# Tuning a minibinder against an AcrR family regulator

The target is an AcrR family transcriptional regulator from Actinomycetes.

Target sequence: MTSLRDRRRIETRQAIQAHAIRLFLDRGYDATTVTEVAEAAGVSAMTVYRHFATKEDLVLYDDYDQVTAATVAARPETESLHQRIGLALVEMAATAIAAEKAMLLARLSLMISVPALRAHHLDSQYATQSAIVTALCGPSPDPAEEFRVRATAGACLGATHVALVRWAESDGHADLPELMRQALGFAFAT

Starting minibinder, 64 residues: DFEKLAKTLKNPKARRRYRKMIKLASEALDKTIENGSGSSIRFAKPVLKIALIRFLKDLIKKYS

Structure prediction before any mutation:
């Protein structure tokens, strides 16, 4: 499955993104062009666009929707709906910190400071909601169940987003899994 | 790898459910490899592995 060509493509995407984020942090998002990112990465601008459809994607593009859906679907069925979704998100965040904390922090810091990136991120949450709904409800859901799952997913994503922002504002020093659990607790308190 | 673990489930319903979960996780990883960055891959593999192991433990408990 992961061929030599796949690894080289992945490494190229990672290098392009790392240079982009460094330049955006050093010079400002709006002040940095895709051509400058390409030059720093040692590739053509066409190569950059082959991997990232827009400038915003250099910061925010990650296709985690299916990973999120799989993680939610694997949660115990004895948990309530918001526990399954929320705890899956907590687990993903903890794993992301262990794997790539510095990159996660840099991307969130840019997202907080740049209105276009905030807008792009909010739009991406629709795809995440849909992936969770499909994983939990199947191909022909009862409309009332689909609505309940989608609403709960949106609430979990919204609550955990607040935790992510707070964590980034602490320069990554806060306990992100705990912030997420707290935000979820407030959102679903009765 | 996980297919070998699926074969250890004696209950046919449990085995079918686990294979369905393996397929879902495999498709998620393939999507990440196709479209994601290197950081996406480095976190996706361990999170999916944790999820599959937990799901197996829950199936063993439920169908034991």

The site is mostly helical. Its middle is a largely nonpolar surface formed by target Y64, V67, A70, A74, M92, T95 and A96. At one end lie the target's polar R9, R13 and Q14, and at the other its loop of R75, P76 and E77. The binder meets this surface with helices 2 and 3 and the loop between them.

All structures and outcomes here are computed predictions, not measurements. Each design is built from, and compared with, the best one so far, called the current lead.

## I41T, I50V and F55L

The I41T, I50V and F55L variant is predicted to be a weaker binder than the starting design, which remains the lead. All three changes shrink side chains on helix 3. T41 still rests on target I10 and V50 settles against target E91, but L55 only grazes target A74, where the phenylalanine ring sat firmly. Binder S39 and P46 also lose their packing on target E100 and T95. Reduced nonpolar coverage is a plausible cause.

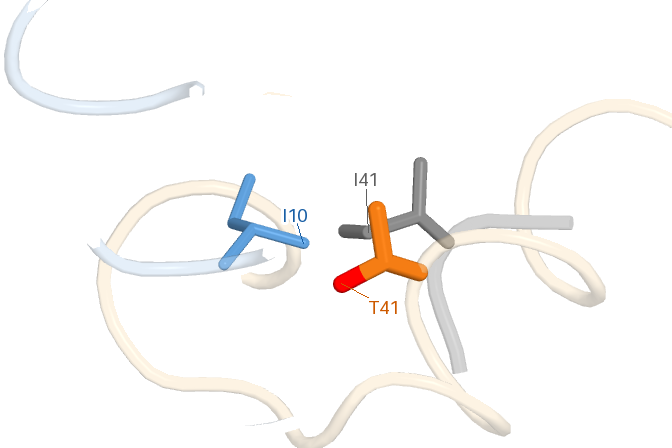
I41T beside target I10, with the old side chain in gray, the new one in orange and the target in blue. Throughout, dashed lines are the polar contacts of just the one model drawn; the text follows the consensus of the predictions, so the two can differ.

## S37T and I50K

Against the target, S37T with I50K makes for a better predicted binder. In the binder's loop, serine only brushed target I10, R13 and Q17. Threonine keeps a hydroxyl and adds a methyl group, packing against target R13 and Q14 and hydrogen bonding to Q14. Nearby, binder S39 gains hydrogen bonds to target Q14 and E100.

K50 on helix 3 stays as loosely engaged as the isoleucine was, so the contacts point to the loop, though neither change is tested alone. Both are carried forward.

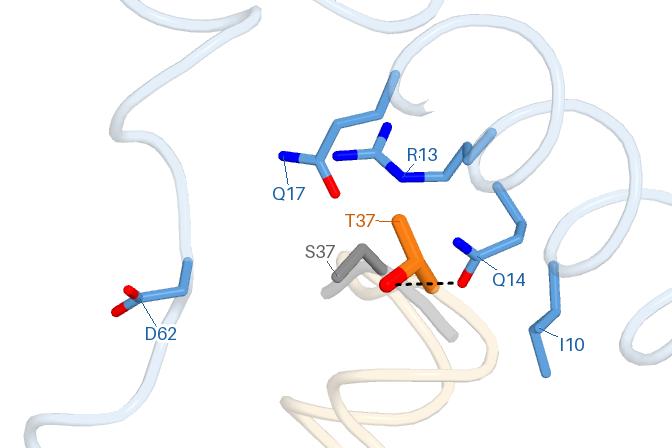
S37T among target I10, R13, Q14 and Q17.

## I33P and A51L

Taken together, I33P and A51L appear to disfavor predicted binding strongly, and neither is kept. The binder cannot be placed reliably, so only the old contacts offer clues. I33 on helix 2 hydrogen bonds through its backbone to target R9, and proline may distort that backbone. A51 on helix 3 lies just off target T71 and A74, where leucine may lack room.

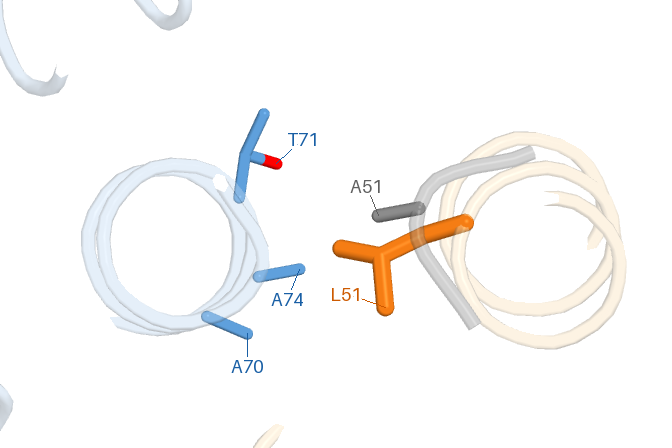
A51L near target A70, T71 and A74.

## S40P, R54A and K62S

The S40P, R54A and K62S variant is modelled as a far weaker binder than the current lead and is dropped. Along helix 3, P40 loosens the packing on target Y64, A54 gives up both packing on target R75 and a salt bridge to target E91, and S62 loses a faint contact with target E77. The whole binder shifts, and its T37 no longer hydrogen bonds to target Q14. The losses are too widespread to assign to one change.

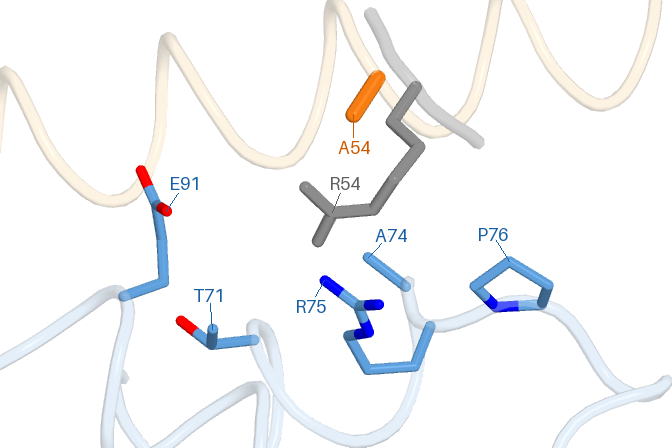
R54A with target R75, P76 and E91.

## A28K, T37N and F55W

Against the target, A28K, T37N and F55W make for a much worse predicted binder, so the lead stands. No trustworthy binding arrangement emerges. In the lead, A28 on helix 2 sits against target Q66 and V67, T37 engages target R13 and Q14, and F55 covers target A74. Each replacement is larger, so crowding is possible at any of these spots.

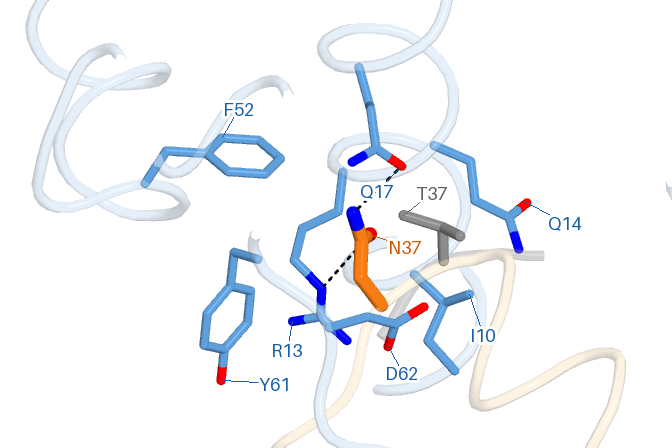
T37N among target I10, R13, Q14 and Q17.

## A25I, A28G and K31R

As a set, A25I, A28G and K31R appear to be roughly binding-neutral in the prediction, and the lead is unchanged. On helix 2, R31 turns lysine's packing on target D63 into a salt bridge. G28, lacking alanine's methyl group, keeps little contact with target Q66 and V67, while I25 merely skims target A70, as alanine did. A gain and a loss may be cancelling.

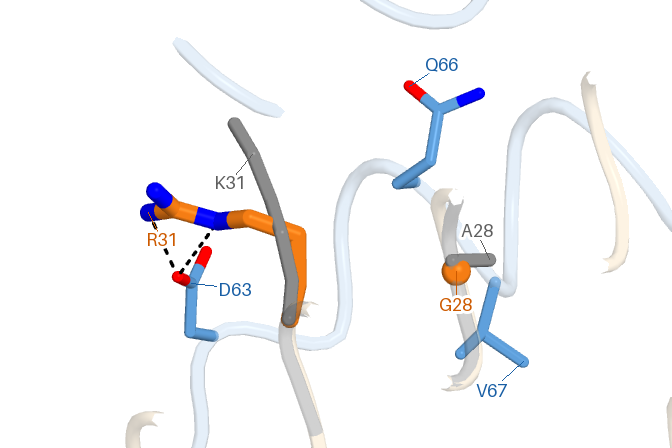
K31R and A28G facing target D63, Q66 and V67.

## A28R, E34R and P46V

The A28R, E34R and P46V variant is expected to bind more weakly than the current lead and is set aside. R28 hydrogen bonds to target Q66 and trades packing on target V67 for A70. R34 on helix 2 loses glutamate's backbone hydrogen bond to target R9. V46 rests on target T95 as proline did, but binder S39 lets go of target E100. The lost contacts seem to outweigh the new ones.

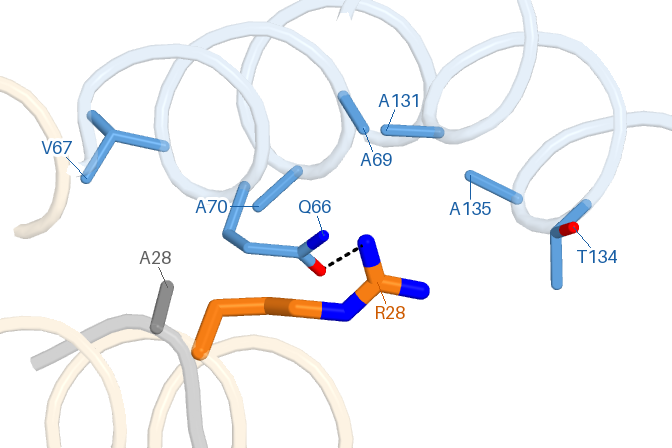
A28R beside target Q66, V67 and A70.

## G36A and F43N

G36A with F43N makes for a far worse binder in the computation, with no dependable placement, and both are discarded. F43 on helix 3 normally nestles among target Y64, M92, T95 and A96, a patch that small, polar asparagine is poorly suited to fill. In the loop, G36 makes a backbone hydrogen bond to target R13, perhaps in a shape that alanine adopts less easily. Either change could be responsible.

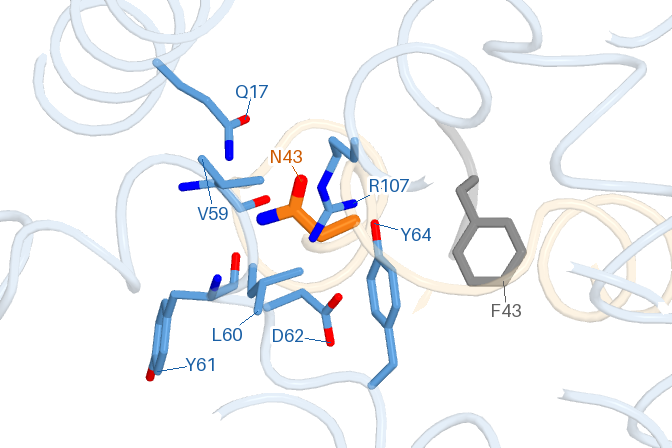
F43N, laid onto the earlier design's pose, with target Y61, D62 and Y64.

## A28L and R54L

Taken as a pair, A28L and R54L appear to leave predicted binding about where it was, and are not adopted. L28 lies against target Q66 and V67 just as alanine did. L54 forfeits the salt bridge to target E91, but packs on target R75 and P76 and removes a positive charge from beside R75. That exchange may explain why the salt bridge can be spared here.

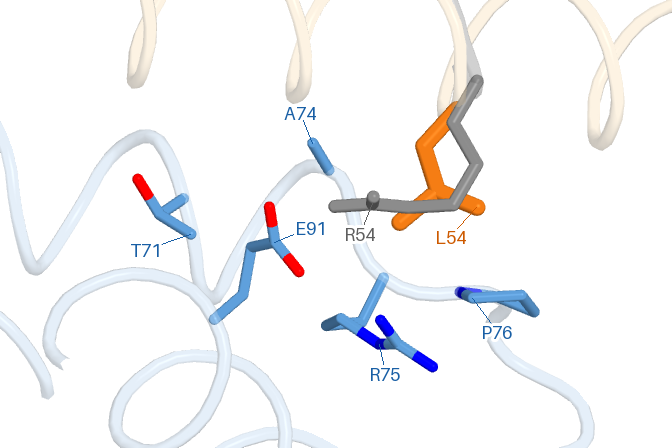
R54L with target R75, P76 and E91.

## K31L, E34T and R54E

The K31L, E34T and R54E variant is predicted to bind far more weakly than the current lead, which stays. Its position on the target is uncertain. The changes replace residues that pack on target D63, bond to target R9 and pair with target E91, respectively. Glutamate at binder position 54 might complement target R75, but it might equally repel E91: a charge reversal has to suit both neighbors.

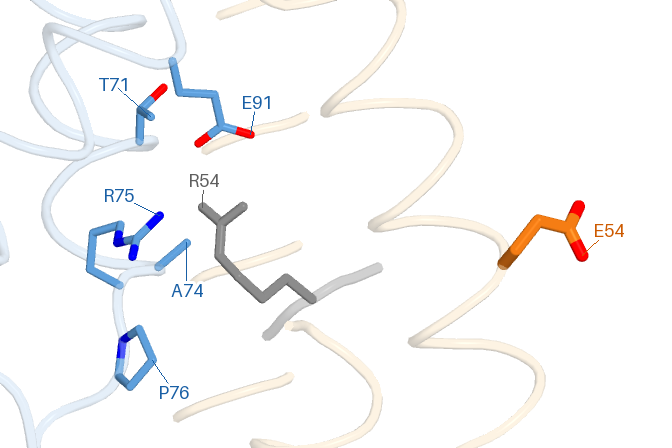
R54E, laid onto the earlier design's pose, with target R75, P76 and E91.

## R42L, L48S and F55W

Against the target, R42L, L48S and F55W make for a much poorer modelled binder, with no reliable fit, and none is retained. On helix 3, leucine cannot replace R42's salt bridge to target E100, and serine offers little of the nonpolar surface that L48 sets against target V67. Tryptophan at position 55, which faces target A74, again accompanies a large loss, although its own share is unknown.

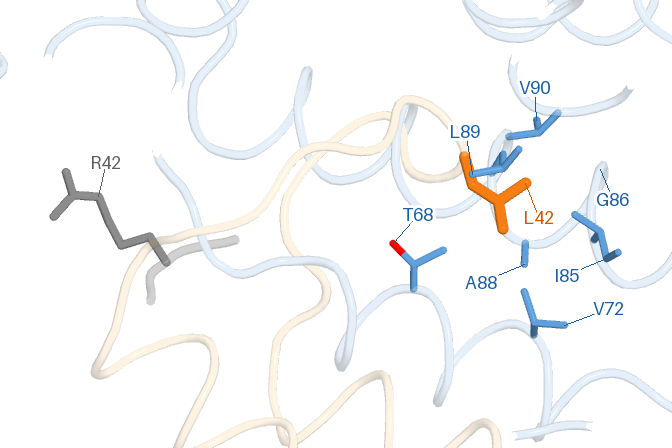
R42L, laid onto the earlier design's pose, with target T68, V72, I85 and L89.

## E34W, R42K and R54K

Taken together, E34W, R42K and R54K appear to disfavor computed binding, so the lead holds. W34 keeps the backbone hydrogen bond to target R9 and adds packing there, and K42 preserves the salt bridge to target E100. K54 is the likeliest liability: it loses the packing on target R75 and the salt bridge to target E91, yet leaves a positive charge near R75. Conserving charge need not conserve contacts.

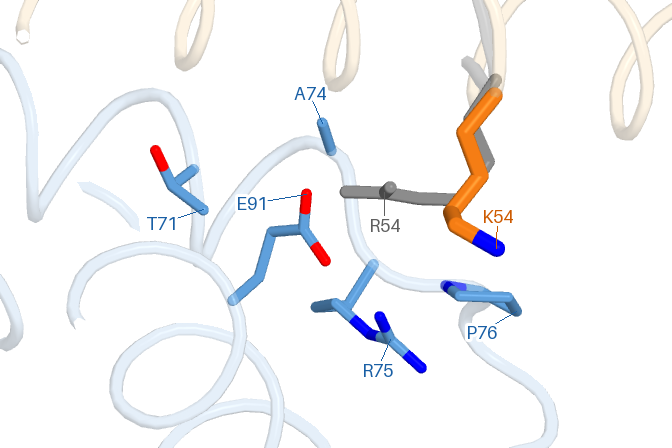
R54K near target R75, P76 and E91.

## K31I, F55Y and D58Y

The K31I, F55Y and D58Y variant is predicted to be a stronger binder than the current lead, and replaces it. On helix 3, aspartate 58 hardly reached target P76, whereas tyrosine packs against P76 and E77 and hydrogen bonds to E77. An aromatic ring suits proline's nonpolar surface, and a hydroxyl is a better partner for glutamate than another acid is.

Y55 keeps the contact with target A74, and I31 moves its packing from target D63 to Q66. Y58 offers the clearest explanation, but the gain belongs to the set.

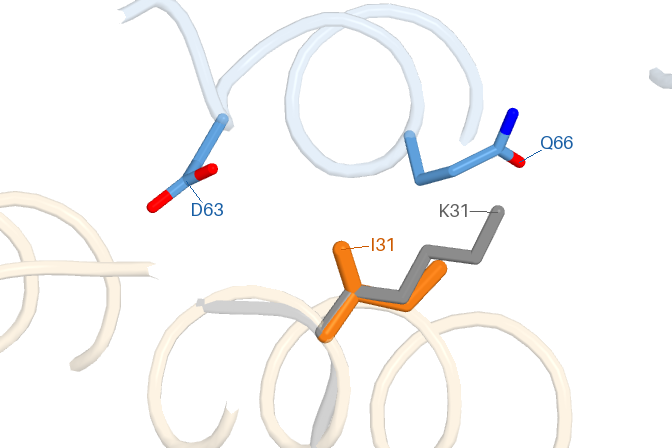
K31I beside target D63 and Q66.

## L24A, T32V and G38S

Against the target, L24A, T32V and G38S make for a better predicted binder, and all three join the lead. On helix 2, T32 had only glancing contacts with target D63 and V67. Valine swaps its hydroxyl for a methyl group and meets target Y64. At the start of helix 3, S38 keeps glycine's backbone hydrogen bond to target Q14 and adds packing. These gains apparently outweigh the contact with target A70 that A24 gives up.

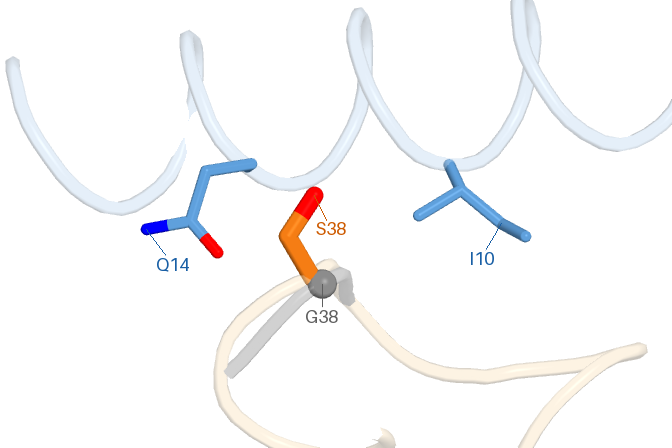
G38S with target I10 and Q14.

## I33L, S38G and A44L

In combination, I33L, S38G and A44L appear to weaken modelled binding and are left behind. L33 adds a backbone hydrogen bond to target R13, and L44 on helix 3 presses on target Y64 and V67, where alanine only skimmed V67. However, G38 loses packing on target Q14, and binder V32, F43 and P46 lose theirs on target Y64, M92 and T95. The bulkier L44 may make its contacts at its neighbors' expense.

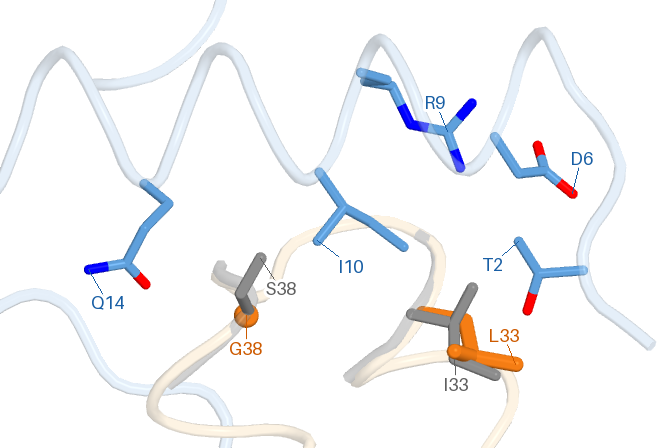
I33L and S38G with target D6, R9, I10 and Q14.

## A28Q, S40I and F43Y

The A28Q, S40I and F43Y variant is expected to be a far weaker binder than the current lead and is not kept. No convincing complex is predicted. Isoleucine removes the hydroxyl of S40, a residue that hydrogen bonds to target Y64, while Y43 would bring a hydroxyl to the mostly nonpolar patch around target M92 and A96. Q28 would add polar bulk by target Q66 and V67. Any of these may contribute.

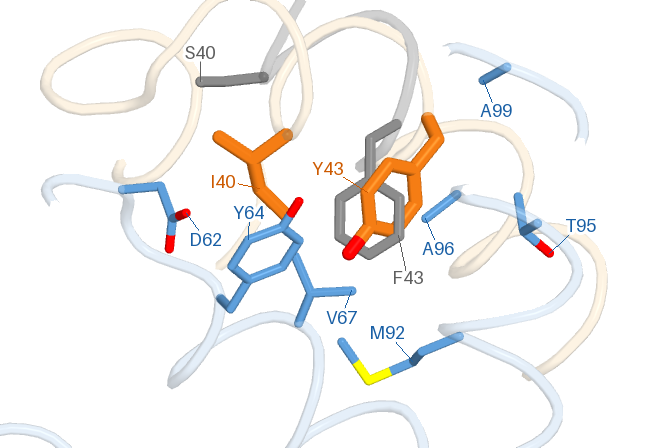
F43Y and S40I among target Y64, M92, T95 and A96.

## E34K, S38G and K50I

Against the target, E34K, S38G and K50I make for an essentially unchanged predicted binder, and the lead stays. K34 loses the salt bridge to target R9 but keeps the backbone hydrogen bonds to R9 and R13. G38 retains its backbone bond to target Q14 without the packing, and I50 still lies on target E91 but loses a hydrogen bond to target T95. The lost side-chain contacts may matter less than the preserved backbone ones.

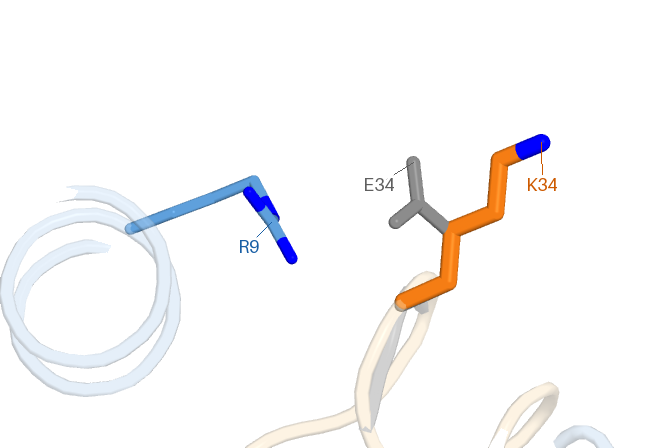
E34K beside target R9.

## The resulting design

The best design overall carries L24A, K31I, T32V, S37T, G38S, I50K, F55Y and D58Y. It is predicted to bind far better than the start, and its interface is modelled with confidence.

Final sequence: DFEKLAKTLKNPKARRRYRKMIKAASEALDIVIENGTSSSIRFAKPVLKKALIRYLKYLIKKYS

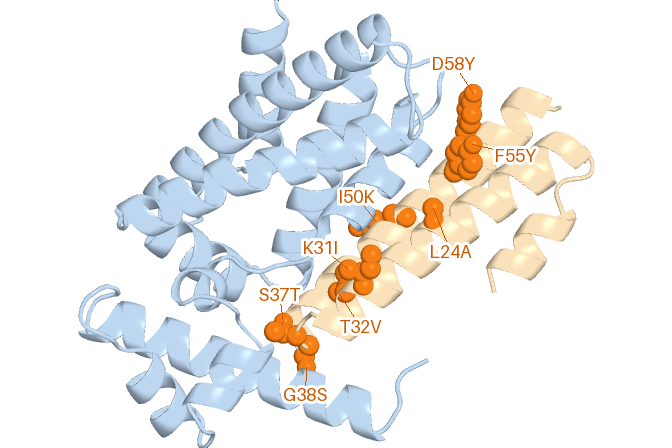
The final complex, with the target in pale blue, the binder in pale orange and side chains that differ from the start as orange spheres.

## What this target wants from a binder

In the middle of the site, the predictions favor close nonpolar packing: binder F43 among target Y64, M92, T95 and A96, supported by binder V32, V47 and L48. Small residues at binder positions 28, 40 and 44 suit this surface, although leucine appears tolerable at 28.

At the polar end, they favor a backbone from binder positions 33 to 39 that hydrogen bonds to target R9, R13 and Q14. Small hydroxyl side chains at 37 and 39 engage target Q14, and a positive residue at 42 pairs with target E100. At the other end, they favor tyrosine at binder position 58 against target P76 and E77, phenylalanine or tyrosine at 55 over target A74, and arginine or leucine at 54 against target R75.

Because the changes come in groups, the warnings are inferences. The predictions disfavor designs with proline at binder position 33 or 40, added polarity at 43 or 48, tryptophan at 55, or alanine, lysine or glutamate at 54. They also caution against new contacts that come at the cost of the central packing.